The target is an acyl carrier protein from Streptomyces: MTTDTTPHSRAYDLLASVLSNKFEVPSEAIVPTATFEQLDLDSLAVVELFVVLTEELGIEVQDGEADPDLTLAGVADLIAEAVKP

The starting binder is an antibody Fv: VH: QVELVQSGAEVKKPGESLKISCKGSGYNFAVYYIGWVRQAPGKGLEWMGEIFPFNGSTEYSPSFQGQVTISADKSISTAYLQWSSLKASDTAMYYCARESVRGFAIDYWGQGTLVTVSS VL: DIALTQPASVSGSPGQSITISCTGTSSDVLKDNYVSWYQQHPGKAPKLMIYEDSKRPSGVSNRFSGSKSGNTASLTISGLQAEDEADYYCSSYDYDSKRLVFGGGTKLTVL

Structure prediction before any mutation:
Amino acid sequence: MTTDTTPHSRAYDLLASVLSNKFEVPSEAIVPTATFEQLDLDSLAVVELFVVLTEELGIEVQDGEADPDLTLAGVADLIAEAVKP
Amino acid sequence: QVELVQSGAEVKKPGESLKISCKGSGYNFAVYYIGWVRQAPGKGLEWMGEIFPFNGSTEYSPSFQGQVTISADKSISTAYLQWSSLKASDTAMYYCARESVRGFAIDYWGQGTLVTVSS
Amino acid sequence: DIALTQPASVSGSPGQSITISCTGTSSDVLKDNYVSWYQQHPGKAPKLMIYEDSKRPSGVSNRFSGSKSGNTASLTISGLQAEDEADYYCSSYDYDSKRLVFGGGTKLTVL
């Protein structure tokens, strides 16, 4: 088991909450190193996730978000980049 | 456009209860953590705790655990800080604070609510 | 047990540069966590000046810069002006305890 040394962020907490509450992903499966494929989220579900981020949360994440190898930590980084102080 | 507007100043006596509010506008209130920060007269900033209004999850600083209640009503975009029994030592300025999704920075602050507790 | 130590006060003359330090006391907490800096004028709410160690929000002058080396973060103000006289706070989030922590604050006087 690799030790996860990637810092948590508010973007990650937001993503985890959306996955848990809107997509009913079990909380124990939501870890920074997980991929969408490991969460059983197909490409349509992933598109829907980014629609939720845009339309419900006002967060527009750039293209390339459908990459099946992208981890939740990587998605959180994209969210954070889209929301700057 | 993002704005946090807090309820007005309070003058209270020891033992009284109090609930102050923080209304967010210009953004999606439910998905940003709202923290509360205390500043006693002439003193520094103290983080009291926070709430994630989307699911109501709270965290408290150990110094304030059991001393206050943090809550939110996302349907009206409002967070609350509440005391059941005020002490003179609760005299302070209280700020609500929106935490950035990016890096635990507070990007917007309320104007502050001055609470004065005296006999 | 996470604490952030700042000098109680610093001073400088108009046009000069000053630096305010922020050091974690009990671990390598600042090595692993982002640091933010806030400016507070008397009677006003704090204002975010630096986030993610060195980045400036929109509308913050480039006279303000942040850096971090090991467990010490620094805020540098160049071209010091009278309006820079204020209290300055560093802050960081402790992932282990899920707490936001402020340093004790530094009073900057412009002489």
């Amino acid at each position: 088991m690799t030790t996860d040394t990637t810092p948590h962020s508010r973007a990650y907490d937001l993503l985890a909450s959306v996955l848990s509450n809107k997509f009913e992903v079990p909380s124990e499966a939501i870890v920074p190193t997980a991929t969408f494929e490991q969460l059983d989220l197909d490409s349509l579900a992933v598109v829907e996730l980014f629609v939720v981020l845009t339309e419900e949360l006002g967060i527009e994440v750039q293209d390339g978000e459908a990459d099946p190898d992208l981890t939740l930590a990587g998605v959180a980084d994209l969210i954070a980049e889209a929301v700057k102080p | 456009q993002v704005e946090l507007v807090q309820s007005g100043a309070e003058v209270k006596k020891p033992g009284e209860s109090l609930k102050i509010s923080c209304k967010g506008s210009g953004y999606n209130f439910a998905v940003y953590y709202i923290g509360w920060v205390r500043q006693a007269p002439g003193k520094g900033l103290e983080w009291m705790g926070e709430i994630f209004p989307f699911n109501g999850s709270t965290e408290y600083s150990p110094s304030f655990q059991g001393q206050v209640t943090i809550s939110a009503d996302k349907s009206i975009s409002t967070a609350y800080l509440q005391w059941s029994s005020l002490k003179a030592s609760d005299t302070a300025m209280y700020y609500c604070a929106r935490e950035s999704v990016r890096g635990f920075a507070i990007d917007y602050w309320g104007q502050g609510t001055l609470v004065t507790v005296s006999s | 047990d996470i604490a952030l130590t700042q000098p109680a006060s610093v001073s400088g003359s108009p046009g000069q540069s000053i630096t305010i330090s922020c050091t974690g006391t009990s671990s390598d907490v600042l090595k692993d966590n982002y640091v933010s800096w806030y400016q507070q004028h008397p009677g006003k709410a704090p204002k975010l000046m630096i986030y993610e160690d060195s980045k400036r929000p929109s509308g913050v002058s480039n006279r303000f810069s942040g850096s971090k080396s090991g467990n010490t973060a620094s805020l540098t103000i160049s071209g010091l002006q009278a309006e820079d006289e204020a209290d300055y706070y560093c802050s960081s989030y402790d992932y282990d305890s899920k707490r936001l922590v402020f340093g004790g604050g530094t009073k900057l006087t412009v002489l």

Numbering is sequential along each chain. The site is largely helical, and target R10 sits among heavy-chain E50 and E99, which form salt bridges to it, and the rings of heavy-chain Y33 and F104 and light-chain Y93. The heavy-chain loops also cover target L14, S17, N21 and L57 and reach the C-terminal region around V83.

All structures here are models, and computation, not experiment, decides whether a replacement strengthens, weakens or maintains binding. Each step starts from the incumbent, the best design so far, and its replacements are kept only if the variant outranks it.

## Step 1: Heavy-chain 33, 50 and 102

Heavy-chain Y33E/E50W/R102H replaces a ring lying against target R10 and D13, an acid paired with R10, and an arginine paired with target E81. The variant ranks far lower and cannot be placed reliably. Disrupting the surroundings of R10 is a plausible cause, though the E81 pairing may also matter.

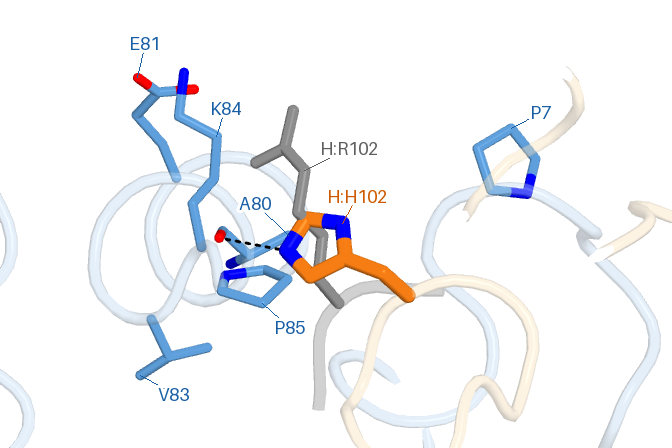
Heavy-chain R102H near target A80 and E81, with the old side chain gray, the new one orange and target residues blue. These views use one predicted model apiece and draw its polar contacts as dashes; some don't hold up in repeat predictions, and the text doesn't count them.

## Step 2: Two rings beside target R10

Heavy-chain F104Q/D107Y comes with light-chain Y93D. The phenylalanine covers target H8, S9 and R10, the aspartate grazes P85, and the tyrosine flanks R10. Together they are predicted to impair binding severely. No dependable pose emerges, but polar side chains probably substitute poorly for the two rings.

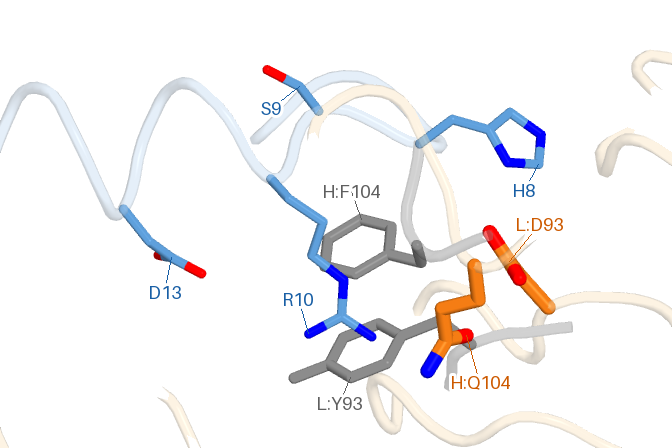
Heavy-chain F104Q and light-chain Y93D beside target H8, S9, R10 and D13.

## Step 3: Heavy-chain 33, 100 and 107

Heavy-chain Y33Q/S100I/D107Y changes the ring over target R10 and D13 and two residues with only glancing contacts. It underperforms badly in silico, leaving its placement uncertain. I suspect the missing ring, although nothing isolates it.

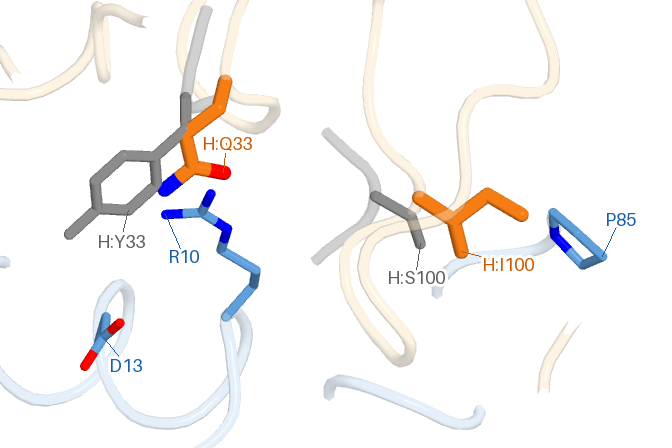
Heavy-chain Y33Q/S100I with target R10, D13 and P85.

## Step 4: Three separate loops

In heavy-chain F54L/V101K with light-chain Y93T, the original residues meet target S17 and N21, A11 and V83, and R10, respectively. The set is predicted to be very damaging. There is no trustworthy geometry to inspect, but a lysine charge would be awkward in the valine's nonpolar surroundings.

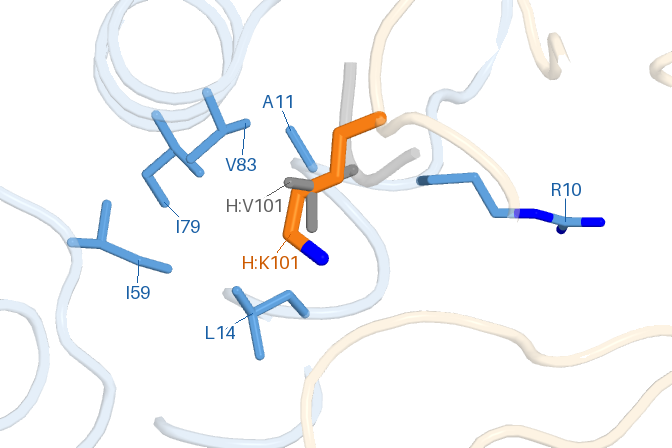
Heavy-chain V101K among target A11, L14, I79 and V83.

## Step 5: Two heavy-chain phenylalanines

Heavy-chain F54Q/F104W alters the ring on target S17 and N21 and the one along H8 to R10, while light-chain S58V changes a residue without a steady contact. The design falls far below the incumbent, with no settled pose. Tryptophan may be too bulky, or glutamine may cover too little of the helix.

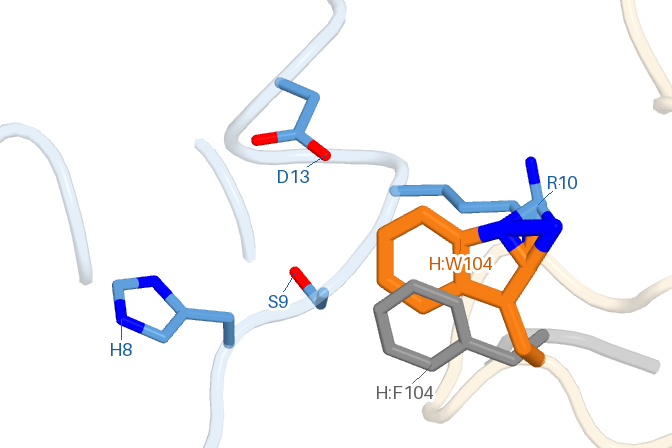
Heavy-chain F104W next to target H8, S9, R10 and D13.

## Step 6: Heavy-chain 54, light-chain 58 and 95

Heavy-chain F54Y adds a hydroxyl to the ring on target S17 and N21. Alongside it, light-chain S58Y/Y95R replaces the unengaged serine and a tyrosine hydrogen-bonded to the target H8 backbone. The combination is predicted to be tolerated, ranking about level, so the incumbent stays.

Heavy-chain Y54 now lies against target L14, S17, V18 and L57. Light-chain R95 touches target P7 and H8 without the hydrogen bond, and light-chain Y58 finds no steady partner. Gains and losses may cancel.

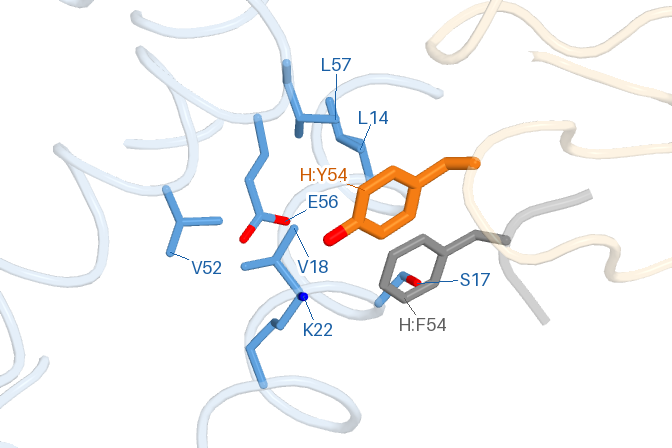
Heavy-chain F54Y amid target L14, S17, V18 and L57.

## Step 7: Heavy-chain 54, 55 and 104

Heavy-chain F54Y/N55M/F104Y puts hydroxyls on the rings facing target S17 and N21 and target H8 to R10, and replaces an asparagine that just brushes S17. The modelled interface improves, and all three replacements enter the new incumbent.

Heavy-chain Y54 reaches target K22, E56 and L57, hydrogen-bonding to E56, while heavy-chain M55 spreads over target S17, V18, N21 and K22. Heavy-chain Y104 keeps its packing and adds a hydrogen bond to target D13. Broader coverage of the helices probably helps, though the credit cannot be divided.

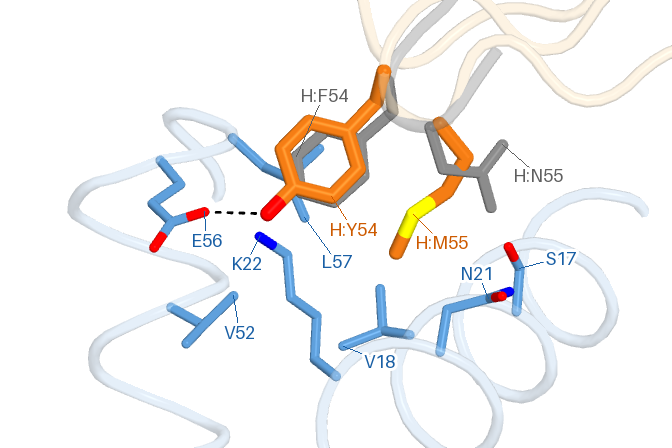
Heavy-chain F54Y/N55M by target S17, N21, K22 and E56, with the old binder superposed on the new pose.

## Step 8: Heavy-chain 31, 54 and 104

Heavy-chain V31N/Y54F/Y104F removes the hydroxyls bonded to target E56 and D13 and replaces a valine resting on target L14, L57 and I59. Predicted binding drops sharply, and the complex is poorly defined. An amide seems ill suited to that hydrophobic patch, and the missing hydroxyls may add to the cost.

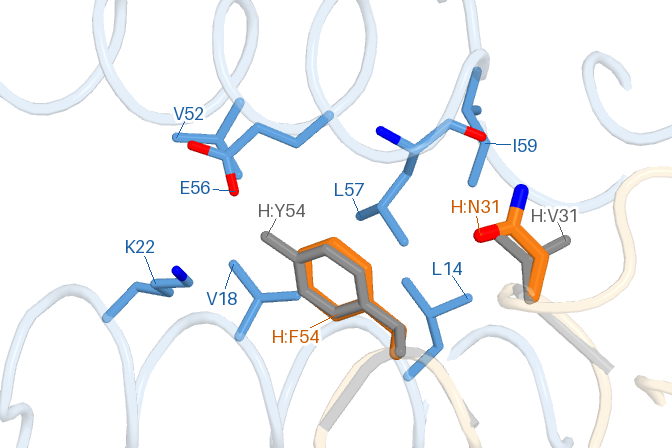
Heavy-chain V31N/Y54F with target L14, E56, L57 and I59.

## Step 9: Heavy-chain 99, 100 and 104

Heavy-chain E99Q/S100T/Y104A changes three neighbours of target R10: a salt-bridging acid, a lightly touching serine and the ring that also meets H8, S9 and D13. The modelled interface deteriorates greatly. The glutamine and threonine only skim R10, and the alanine retains R10 alone. Lost charge pairing and lost aromatic surface are both likely contributors.

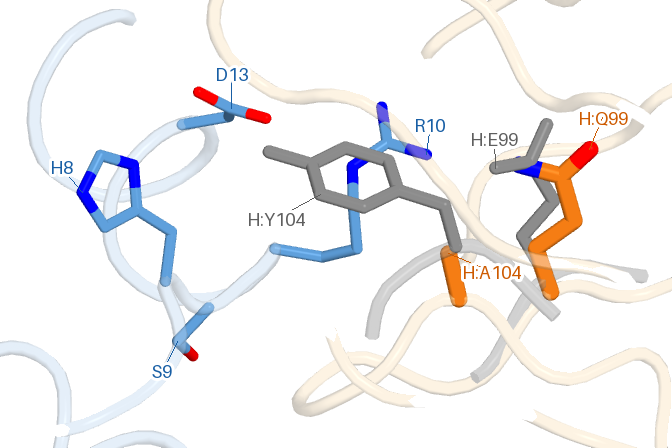
Heavy-chain E99Q/Y104A around target H8, S9, R10 and D13.

## Step 10: Heavy-chain 98, 102 and 103

Heavy-chain R98I/R102Y/G103E replaces an arginine grazing target P85, another paired with E81, and a glycine close to R10. It ranks far lower, without a credible docking geometry. The loop becomes considerably more negative near target E81, and may also need glycine's flexibility.

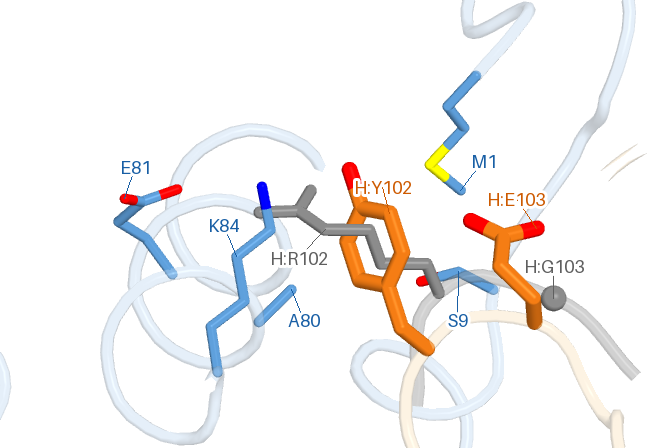
Heavy-chain R102Y/G103E near target S9, A80, E81 and K84.

## Step 11: Heavy-chain 31, 33 and 98

With heavy-chain V31L/Y33R/R98D, the contacts concerned are the target L14/L57/I59 patch, R10 and D13, and a faint touch on P85. The variant underperforms heavily in silico and has no reliable orientation. One possible reason is repulsion between the new arginine and target R10.

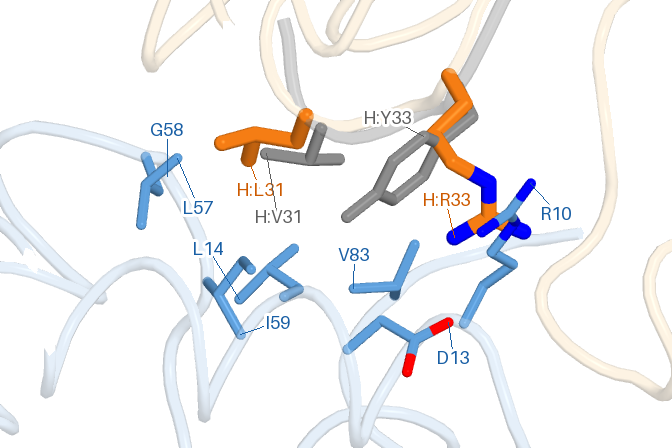
Heavy-chain V31L/Y33R with target R10, D13, L14 and L57.

## Step 12: Heavy-chain 32 and 101, light-chain 95

Heavy-chain Y32D/V101L is joined by light-chain Y95F. The heavy-chain tyrosine contacts target V83 and the K84 backbone, the valine touches A80 and V83 and makes backbone hydrogen bonds to R10 and A11, and the light-chain tyrosine rests on H8. This design ranks lower.

The pose shifts and the aspartate disengages. The leucine meets target R10 and V83 without those backbone bonds, and the phenylalanine touches T6 and H8. Losing the backbone pairing may be the main cost.

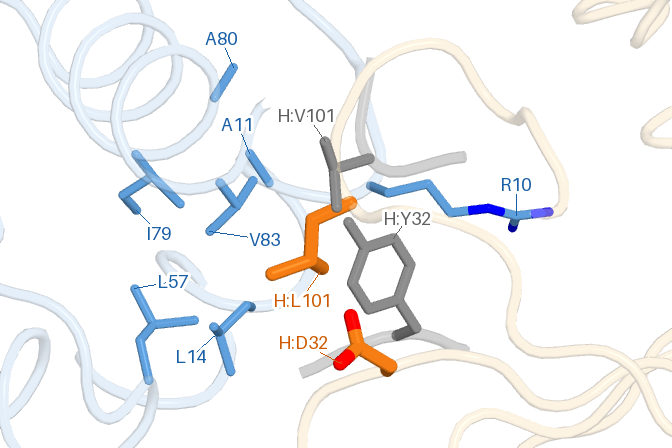
Heavy-chain Y32D/V101L among target R10, A11, L57 and V83.

## Step 13: A methionine and two hydroxyls

Heavy-chain M55N/Y104F with light-chain Y93F changes the methionine spanning target S17 to K22, the tyrosine bonded to D13, and the ring flanking R10. The set is predicted to impair binding. Both new heavy-chain residues make only marginal contact, whereas light-chain F93 stays against target R10. Thinner packing at the two heavy-chain positions could explain the decline.

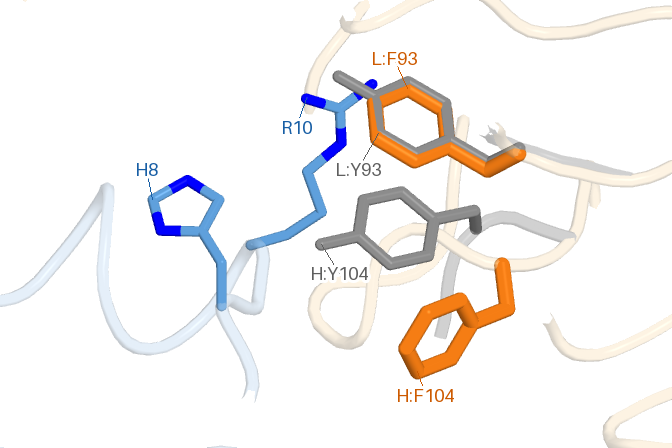
Heavy-chain Y104F and light-chain Y93F by target H8 and R10, with the old binder superposed on the new pose.

## Step 14: Three heavy-chain tyrosines

Heavy-chain Y32I/Y54F/Y104T replaces tyrosines that hydrogen-bond to the target's K84 backbone, E56 and D13. The result ranks far below the incumbent, and its binding mode is unresolved. Giving up two rings and all three hydroxyls is presumably too much at once.

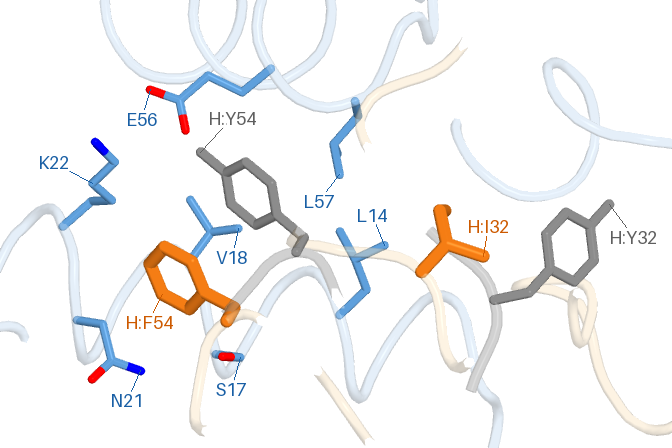
Heavy-chain Y32I/Y54F with target S17, K22, E56 and L57.

## Step 15: A valine and two hydroxyls

Heavy-chain V31S/Y104F and light-chain Y93F alter the valine on target L14, L57 and I59 and two tyrosines beside R10. They are predicted to be highly damaging, and no convincing pose results. Serine may cover the hydrophobic patch poorly, although the hydroxyl losses cannot be discounted.

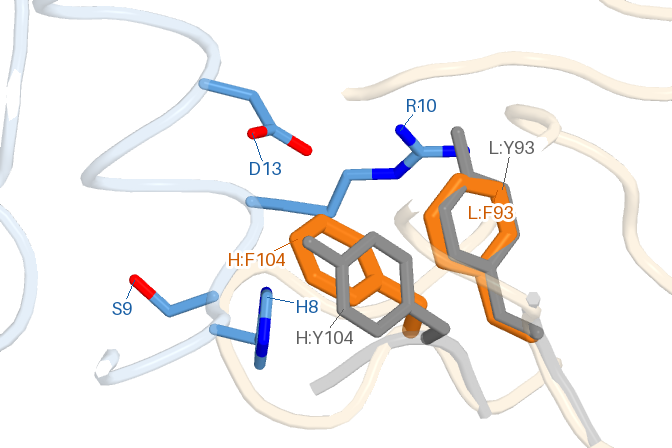
Heavy-chain Y104F and light-chain Y93F alongside target H8, S9, R10 and D13.

## Step 16: Heavy-chain 32 and 55, light-chain 96

Heavy-chain Y32D/M55Q changes the contacts with target V83 and K84 and with the S17 to K22 stretch, while light-chain D96V replaces a residue scarcely reaching target M1. The ranking is essentially unchanged, and the incumbent remains.

In a shifted pose, heavy-chain Q55 hydrogen-bonds to target S17 and heavy-chain N28 to target E56. Neither the new aspartate nor the valine makes steady contact. The new polar bonds may offset the lost packing.

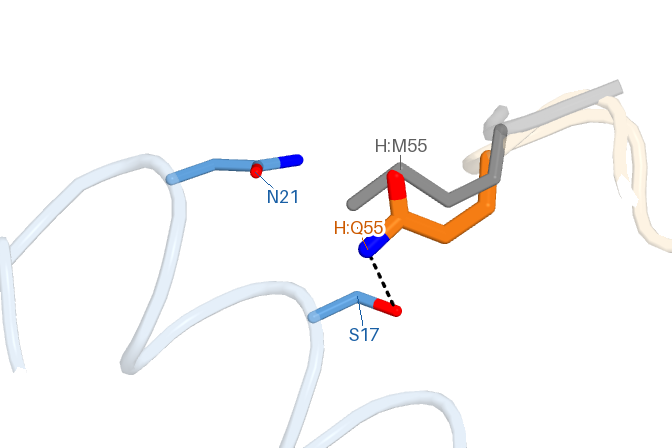
Heavy-chain M55Q by target S17 and N21, with the old binder superposed on the new pose.

## Step 17: Heavy-chain 101 and 104, light-chain 95

Heavy-chain V101L/Y104F accompanies light-chain Y95D. The valine touches target A80 and V83 and pairs with the R10 and A11 backbone, the heavy-chain tyrosine bonds to D13, and the light-chain tyrosine leans on H8. The variant outperforms the incumbent in silico and takes its place.

As the pose shifts, heavy-chain L101 settles among target R10, A11, L14, L57 and V83, keeping the A11 backbone bond. Heavy-chain F104 still covers target H8 to R10, and light-chain D95 hydrogen-bonds to H8. Fuller hydrophobic packing and that new bond probably help. The same leucine appears in the lower-ranked step 12, so any benefit seems to depend on its companions.

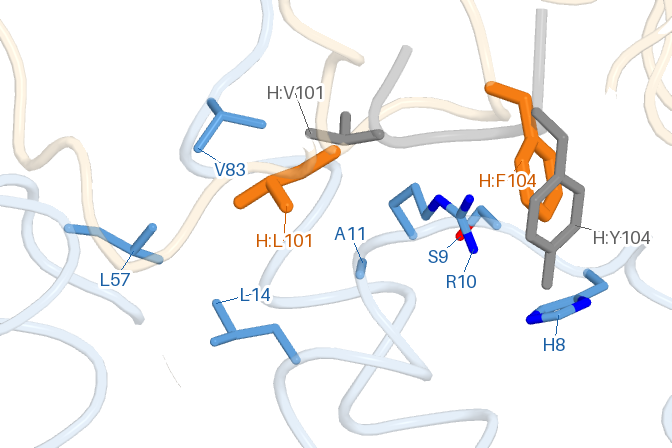
Heavy-chain V101L/Y104F among target H8, R10, A11, L14, L57 and V83.

## Step 18: Heavy-chain 32 and 50, light-chain 57

Heavy-chain Y32F/E50R with light-chain P57L replaces a tyrosine now only brushing target L57 and V83, an acid paired with R10, and a proline grazing P85. The design ranks far lower and cannot be positioned with confidence. Charge reversal beside target R10 is the likeliest cause.

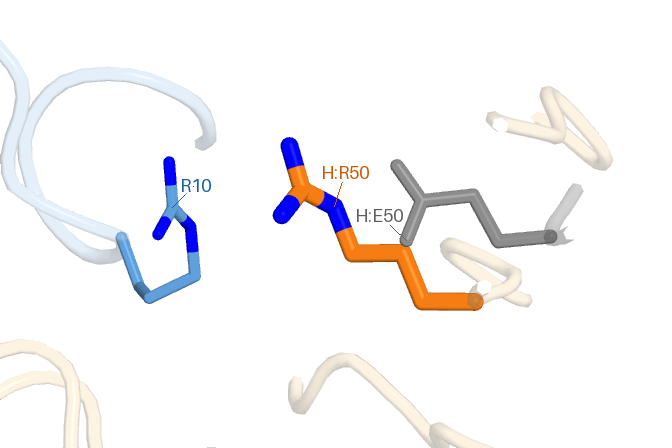
Heavy-chain E50R beside target R10.

## What the target wants

The best design overall comes from step 17: VH: QVELVQSGAEVKKPGESLKISCKGSGYNFAVYYIGWVRQAPGKGLEWMGEIFPYMGSTEYSPSFQGQVTISADKSISTAYLQWSSLKASDTAMYYCARESLRGFAIDYWGQGTLVTVSS VL: DIALTQPASVSGSPGQSITISCTGTSSDVLKDNYVSWYQQHPGKAPKLMIYEDSKRPSGVSNRFSGSKSGNTASLTISGLQAEDEADYYCSSYDDDSKRLVFGGGTKLTVL

It carries heavy-chain F54Y/N55M/V101L and light-chain Y95D. It ranks far above the start, and its interface is predicted with moderate confidence.

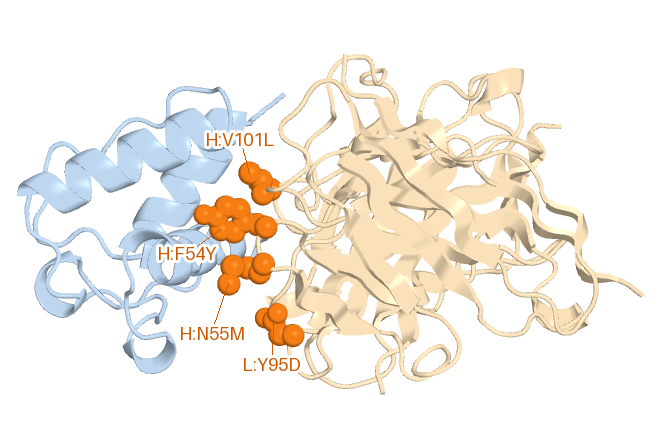
The whole final complex, target pale blue and binder pale orange, with side chains that differ from the start as orange spheres.

The predictions favor surrounding target R10 with acids at heavy-chain 50 and 99 and aromatic rings at heavy-chain 33 and 104 and light-chain 93. Either phenylalanine or tyrosine can serve at heavy-chain 104. They also favor nonpolar side chains near target L14: valine at heavy-chain 31, and valine or leucine at heavy-chain 101 with its backbone paired to target A11.

Toward the edges, the preferred combination has heavy-chain Y54 and M55 along the target's S17 helix and light-chain D95 bonded to target H8, although these positions allow more variety. Because replacements always come in groups, each individual preference is an inference. The features to avoid are those that accompany the large predicted losses: positive charge or a missing acid beside target R10, small or polar substitutes for the rings around it, and polar or charged side chains at heavy-chain 31 and 101.